Designing an antibody Fv against a cyanobacterial thioredoxin family protein

Our target is a thioredoxin family protein from Cyanobacteriota: MRQNRLILFSRAGCCLCEGLEARLRKLALEHLTPPLTLSVIDIDGADVTSEENARYSLEIPVLFIELKSPVRRFELPRVSPRLTEEGLLNWLKKNLQEKMERI

We start from this Fv, numbered sequentially along VH and along VL: VH: QVQLVQSGAEVKKPGASVKVSCKGSGYTFTKFDMHWVRQAPGQRLEWIGEIDPEDGDAKYNQKFKGRVTLTVDISASTAYMELSSLRSEDTAVYYCARDDIVTNGFIWGQGTLVTVSS VL: DVVMTQSPLSLPVTPGEPASISCRSSQSLLFSDDYSFLNWYLQKPGQSPQLLIYGASNRASGVPDRFSGSGSGTDFTLKISRVEAEDVGVYYCMQNLELPLTFGQGTKVEIK

Backbone model:
């Protein structure tokens, strides 16, 4: 079964991005509904178009949920940098619950 | 720049098989699903299936189940679609396509005309 | 399977005049409060399809602002405020909410 993903647009040297990534890697994302696997995408790298770079490069860190079969992605609200690890997990649960209840 | 380059046009007889290739470049091949879509003359676009290059898992439109096989060669960044037991109604342009993160839309290859005639 | 139905199937237009194309799905394409998994493509003669509108109403990069999309759930509309000669081709709606992915029949827009 293919895993749904939490996508983080990030850049090396972005302190907010690196802090968020570190907190996300400590979370039990597999316990979310649906379970998620973290995927970090370099906003300046090969997997991002120039249009995507232009749109998001000043807004990072940015989070998307990716659902499989078919692939469907949607952007999450900007996350507060002041959330604790537990606060971040609860924030993710709430946003996922709201999206999944509407489908 | 993302590019999907497909193999050249093919002419086949009924009952034969065809294998169309699609080479992806300008992105990390294993991070994005590859889709296959066809268009017979004067007909609508028709989704054939998708494959996840990371694990080779494929999903098929039931209309083609048993006749179509999707595969990948990761080392060559190339996806393949093989359609067997060809019939004249399989004459179509066959496209590969990769999804896009922001739009959830397709980035399309140039298409491969497959002509099935006796 | 989600059935996508377009009307009209043929749309001759005079340059400079508006055009409107309808797309209806057999079930809701709504995923969230304001997002429908409905894309519009233009296939110009001899070319691969190109994305015009995603999520029912968002213009893809590089698409002129004379193109607009509207609708939600099951009923969608693509509008061209002033048709230009370069807009000729076949327009398709496509749903990407459920497998198999499905397209409308196409609307052929041509200059009369």

Every structure and every statement about binding here comes from a prediction of the interface, and none has been tested by experiment.

We begin with VH D99Y / VL L99K, and predicted affinity is far lower. In the starting design, our reference, VH Asp99 forms a salt bridge with target Arg73, while VL Leu99 rests against target Ser69 and Pro70. Losing that bridge is a plausible cause, but the variant cannot be placed reliably on the target, so its contacts are unknown.

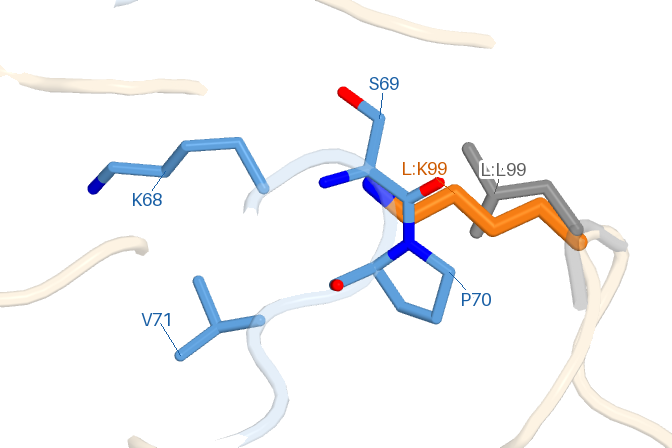
VL L99K, overlaid on the earlier pose near target Ser69 and Pro70, with the old side chain gray, the new one orange and the target blue. Here and below, any dashes link polar atoms that lie close in one sampled model; the discussion ignores those that don't recur across predictions.

Next comes VH F32H / VL F37D, which is computed to be strongly unfavorable. VH Phe32 lies against target Asp47 and VL Phe37 against target Arg72, and their replacements hardly reach those partners. VH Glu50 also loses its salt bridge to target Arg2. Charged residues offer packing surface too, and the phenyl rings may be making use of it.

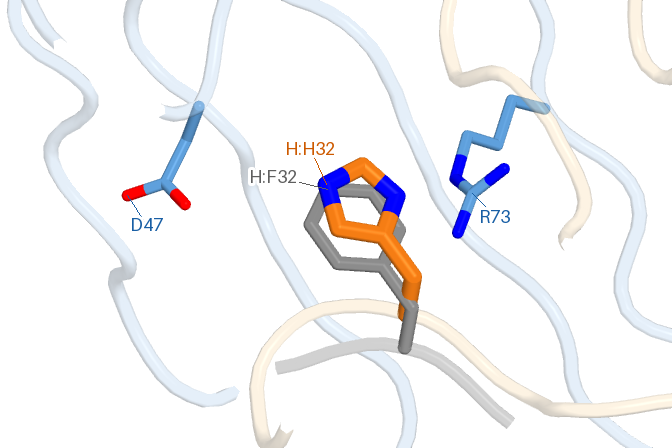
VH F32H beside target Asp47 and Arg73.

With VH T28F/D52S, the predicted effect is negative. VH Phe28 keeps the backbone hydrogen bond to target Asp47 but trades the threonine's side-chain bond for packing. VH Ser52 still touches target Arg2, without the aspartate's salt bridge. Each substitution gives up a polar interaction, and new contacts elsewhere apparently do not compensate.

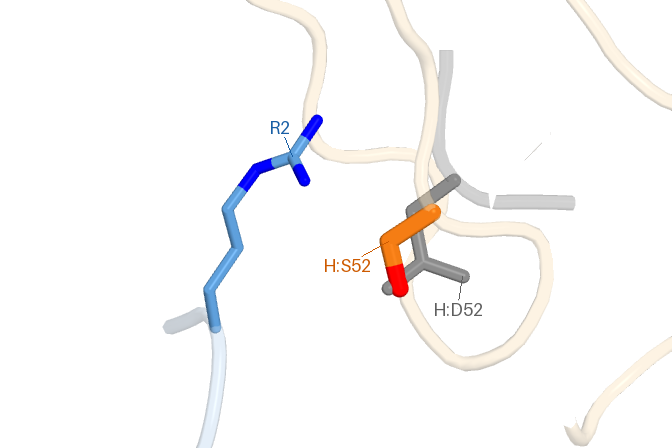
VH D52S beside target Arg2.

Now we take VH K31R alone, and predicted affinity is higher. The arginine preserves the lysine's salt bridge with target Asp47 and adds packing against that residue and target Ile41. Its broad guanidinium group probably supplies more surface for the same charge. Contacts also appear farther away, including a salt bridge from VL Asp34 to target Lys99. This design becomes the reference.

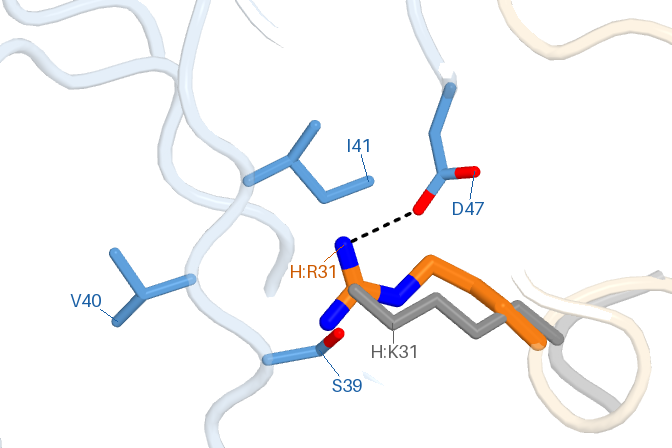
VH K31R with target Ser39, Ile41 and Asp47.

The step VH D99F / VL F31M has a large negative predicted effect. It removes the charge that pairs with target Arg73, along with the ring that sits against target Leu67, Phe74 and Ile103. No dependable pose emerges, just as when tyrosine replaced VH Asp99. That suggests an aromatic is poorly suited to this VH position, although neither step changes it alone.

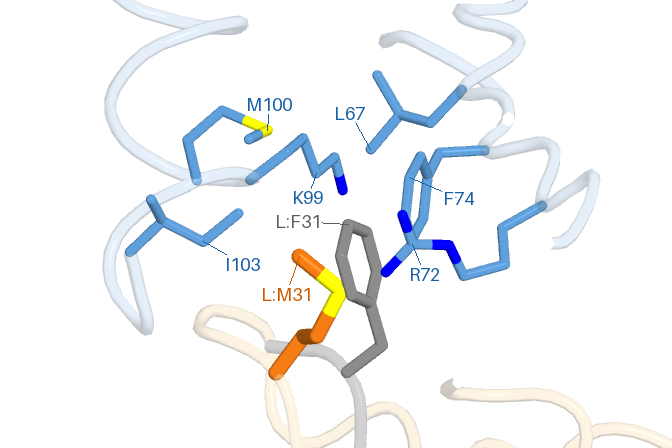
VL F31M among target Leu67, Arg72, Phe74 and Ile103.

For VL S61K/L99Y, predicted affinity is about the same. VL Lys61 touches target Glu51 as the serine did, forming no salt bridge despite the opposite charges. VL Tyr99 takes over the leucine's contacts with target Ser69 and Pro70. The partners are unchanged, and so is our reference.

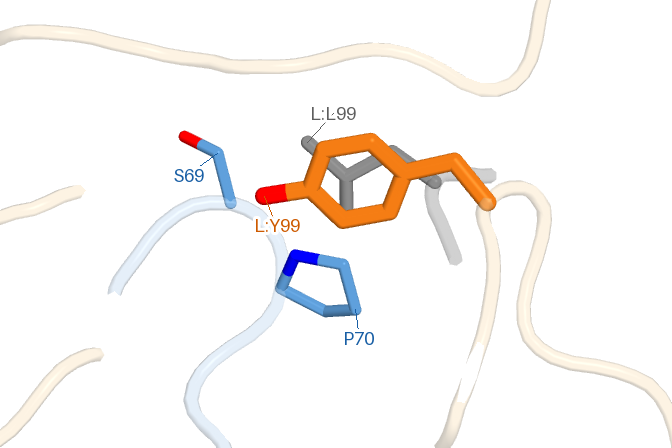
VL L99Y next to target Ser69 and Pro70.

Turning to VH D99V/D100Y, we get lower predicted affinity. VH Tyr100 removes a negative charge from beside target Glu52, reaches target Thr49 and keeps the backbone hydrogen bond to target Arg73. But VH Val99 only grazes that arginine, and the contacts that arrived with VH Arg31 at distant positions disappear. The lost bridge to target Arg73 may outweigh any relief from repulsion.

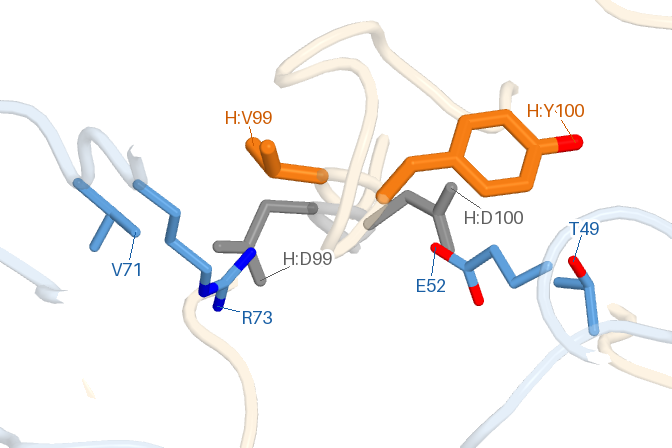
VH D99V/D100Y with target Thr49, Glu52, Val71 and Arg73.

VH F32K/D33W is computed to be highly unfavorable. VH Lys32 replaces ring packing on target Asp47 with a hydrogen bond to its backbone. VH Trp33 leans on target Lys68 and Val71, but the aspartate's salt bridge to target Arg2 is gone. The new contacts seem a poor exchange for the original ring and charge.

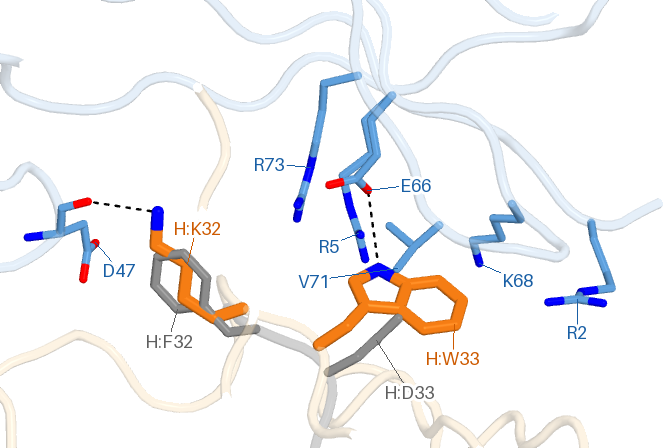
VH F32K/D33W with target Arg2, Asp47, Lys68 and Val71.

When we make VH T28K / VL F31L, predicted affinity is much lower. VH Lys28 retains only the backbone hydrogen bond to target Asp47 and gains no salt bridge. VL Leu31 still meets target Phe74 but loses target Leu67 and Ile103. Leucine is hydrophobic, yet it may be too small to span the patch that phenylalanine covers.

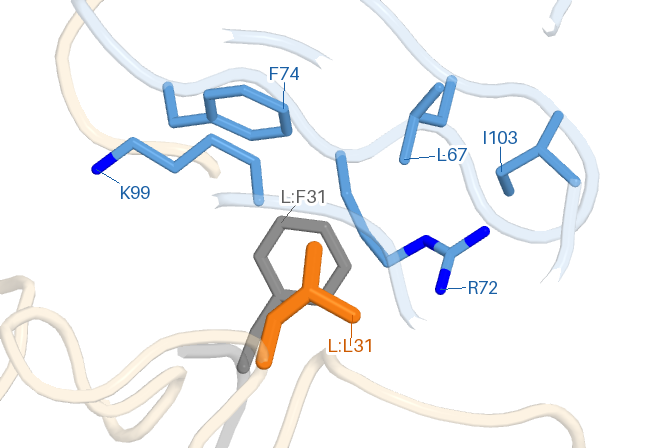
VL F31L facing target Leu67, Phe74 and Ile103.

The predicted effect of VH T28D / VL L99T is strongly negative. VH Asp28 loses the threonine's side-chain hydrogen bond and puts a negative charge beside target Asp47, where repulsion is likely. The smaller VL Thr99 holds on to target Pro70 but loses target Ser69. The bridge from VL Asp34 to target Lys99 goes as well.

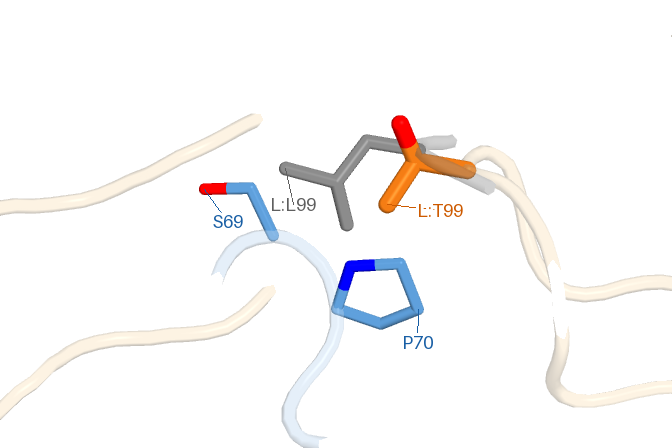
VL L99T beside target Ser69 and Pro70.

Our next step, VL S61H/N96M, is computed to be roughly neutral. VL His61 stays against target Glu51 and adds a hydrogen bond to it through its own backbone. VL Met96, like the asparagine, only skims target Pro70, Val71 and Arg72. An extra hydrogen bond evidently need not raise predicted affinity, and we carry neither substitution forward.

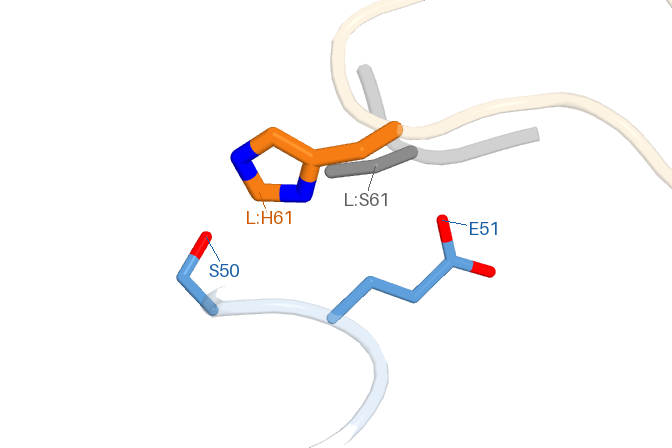
VL S61H near target Ser50 and Glu51.

VH D100F / VL Y54I leaves predicted affinity essentially unchanged. VH Phe100 removes the like charge near target Glu52 and contacts target Thr49, while the VL framework substitution gives up a faint contact with target Arg55. VH Ile101 finds new partners but leaves target Arg73, and the bridge to target Lys99 is lost. Gains and losses may cancel, and the reference stays.

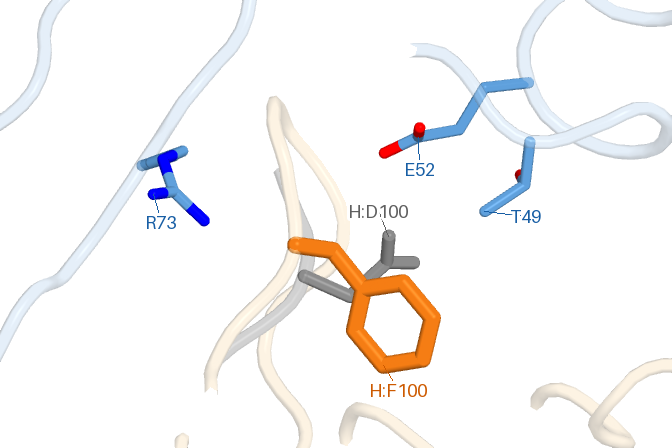
VH D100F with target Thr49, Glu52 and Arg73.

With VH F32Y / VL S32D, predicted affinity is far lower. VH Tyr32 still lies against target Asp47. VL Asp32 leaves the serine's partner, target Arg102, and bridges to target Lys99, but VL Asp34 loses its own bridge to that lysine. VH Val102 also loses its backbone hydrogen bond to target Glu52, and VL Phe31 slips off target Leu67. These indirect losses may explain the drop.

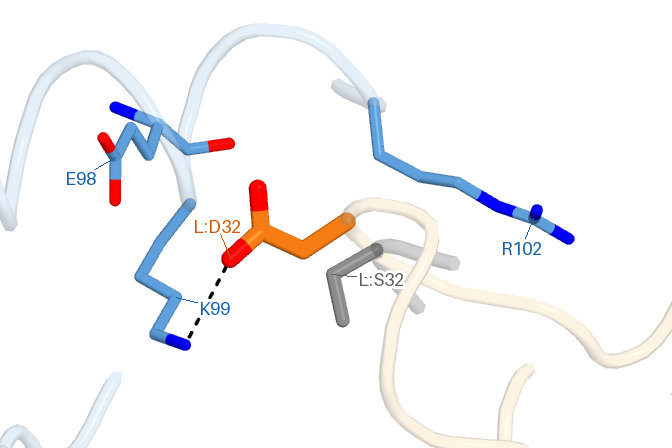
VL S32D near target Glu98, Lys99 and Arg102.

Consider now VH D100E / VL A60R, which is computed to be favorable. The longer VH Glu100 hydrogen bonds to target Thr49 and packs against it and target Glu52, though its charge lies near target Glu51 and Glu52. VL Arg60 forms a salt bridge with target Glu51, where alanine had no steady contact. Extra reach seems useful, and the arginine may offset the crowded negative charges. We cannot divide the credit, and both substitutions join VH Arg31 in the reference.

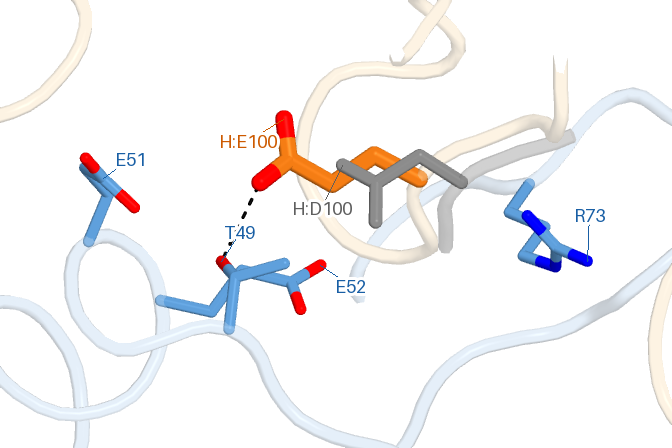
VH D100E among target Thr49, Glu51, Glu52 and Arg73.

For VH F32Y/I101N, the predicted effect is negative. Both new side chains hydrogen bond to the backbone of target Asp47, and VH Asn101 adds a bond to target Glu52. However, the isoleucine's packing on target Arg73 is lost, and VH Glu100 lets go of target Thr49. Burying a polar amide against target Phe9 may also cost more in lost hydration than the new bonds return.

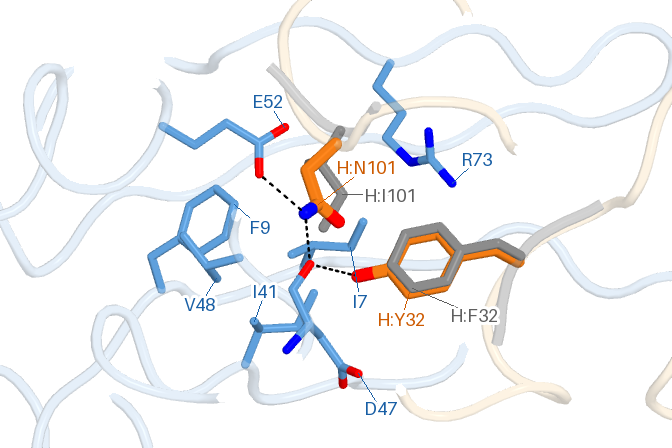
VH F32Y/I101N with target Phe9, Asp47, Glu52 and Arg73.

We move to VL L99Y/L101F, and the predicted effect is positive. VL Tyr99 contacts target Ser69 and Pro70, and VL Phe101 contacts the same proline, just as the leucines did. The partners alone do not explain the gain, though aromatic rings often stack well on proline. VL L99Y was part of a neutral step earlier, which hints at the phenylalanine or the combination. VH Arg31 loses its packing on target Asp47, but this design becomes the reference.

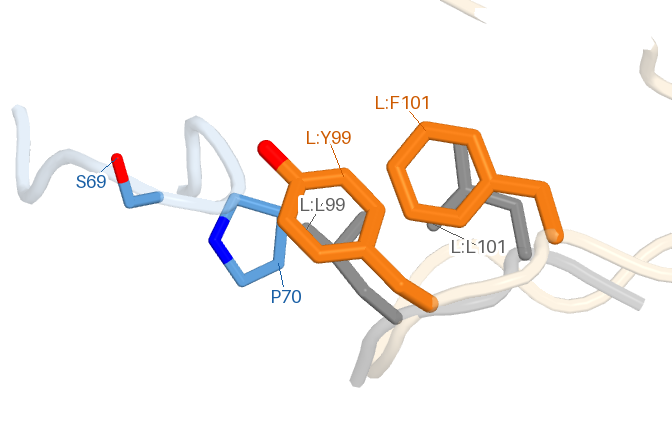
VL L99Y/L101F around target Ser69 and Pro70.

With VH G26A, predicted affinity hardly moves. Glycine and alanine both just brush target Ala46, so the added methyl group probably has little to work with. A salt bridge appears between VH Asp52 and target Lys68 without a clear benefit, and we keep the glycine.

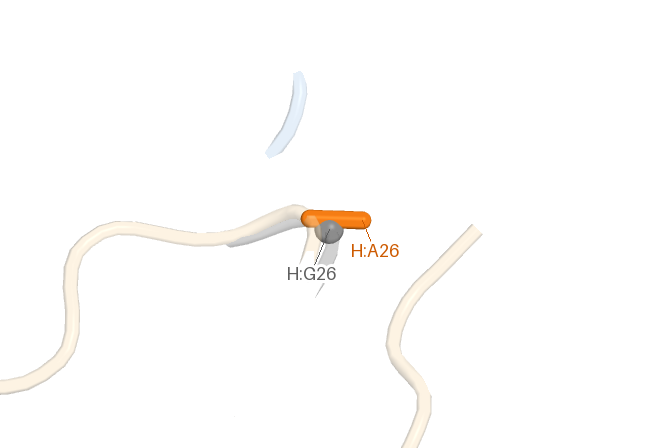
VH G26A, with no target residue near enough to be drawn.

VH T28N/E100N is computed to be unfavorable. VH Asn28 keeps only the backbone hydrogen bond to target Asp47. VH Asn100 replaces the like-charge contacts with a hydrogen bond to target Glu52, but gives up target Thr49. Relieving the repulsion seems insufficient to pay for the contacts lost at the two positions.

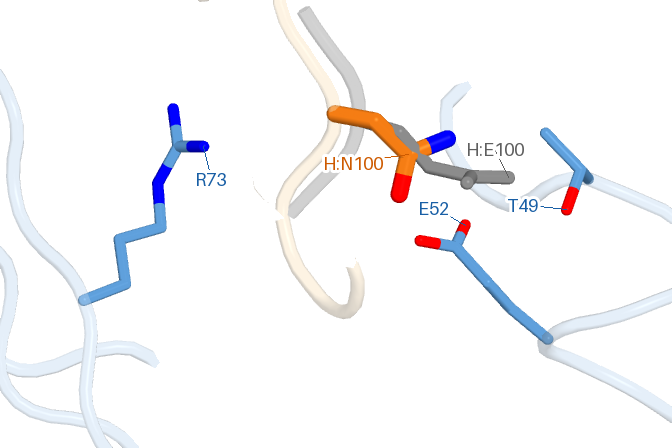
VH E100N beside target Thr49, Glu52 and Arg73.

The best design overall therefore carries VH K31R/D100E and VL A60R/L99Y/L101F. Its predicted affinity is far higher than that of the starting design, and its interface is modelled with confidence.

Here is its sequence: VH: QVQLVQSGAEVKKPGASVKVSCKGSGYTFTRFDMHWVRQAPGQRLEWIGEIDPEDGDAKYNQKFKGRVTLTVDISASTAYMELSSLRSEDTAVYYCARDEIVTNGFIWGQGTLVTVSS VL: DVVMTQSPLSLPVTPGEPASISCRSSQSLLFSDDYSFLNWYLQKPGQSPQLLIYGASNRRSGVPDRFSGSGSGTDFTLKISRVEAEDVGVYYCMQNLEYPFTFGQGTKVEIK

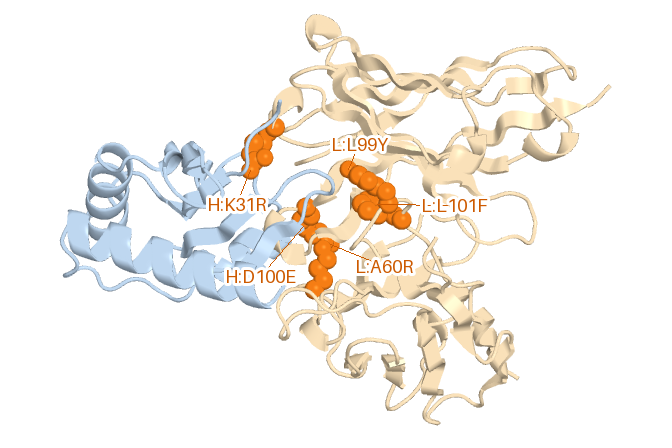
The whole final complex, with the target pale blue, the binder pale orange and the side chains that differ from the start as orange spheres.

So what does this target want from a binder? The predictions favor acids facing its basic residues: VH Asp99 at target Arg73, VH Asp33 and Asp52 at target Arg2, and VL Asp34 at target Lys99. Around target Asp47, they favor the hydroxyl of VH Thr28 and the plain ring of VH Phe32. Long charged side chains, VH Glu100 and VL Arg60, reach target Thr49 and Glu51. VH Arg31 is the only gain traced to a single substitution, although in the final model its salt bridge is with target Glu66.

The predictions also favor covering the target's nonpolar surface. VH Ile101 and Val102 sit on target Phe9, VL Phe31 spans target Leu67, Phe74 and Ile103, and VL Phe37 lies along target Arg72. At target Pro70, the aromatic pair VL Tyr99 and Phe101 is preferred to two leucines.

The cautions are less certain, because they come from paired substitutions. The predictions argue against trading salt bridges for hydrophobic bulk, replacing the contacting phenylalanines, placing an acid beside target Asp47, or making VH position 101 polar. Above all, they favor side chains that extend the interface while preserving its existing charge pairs and packing.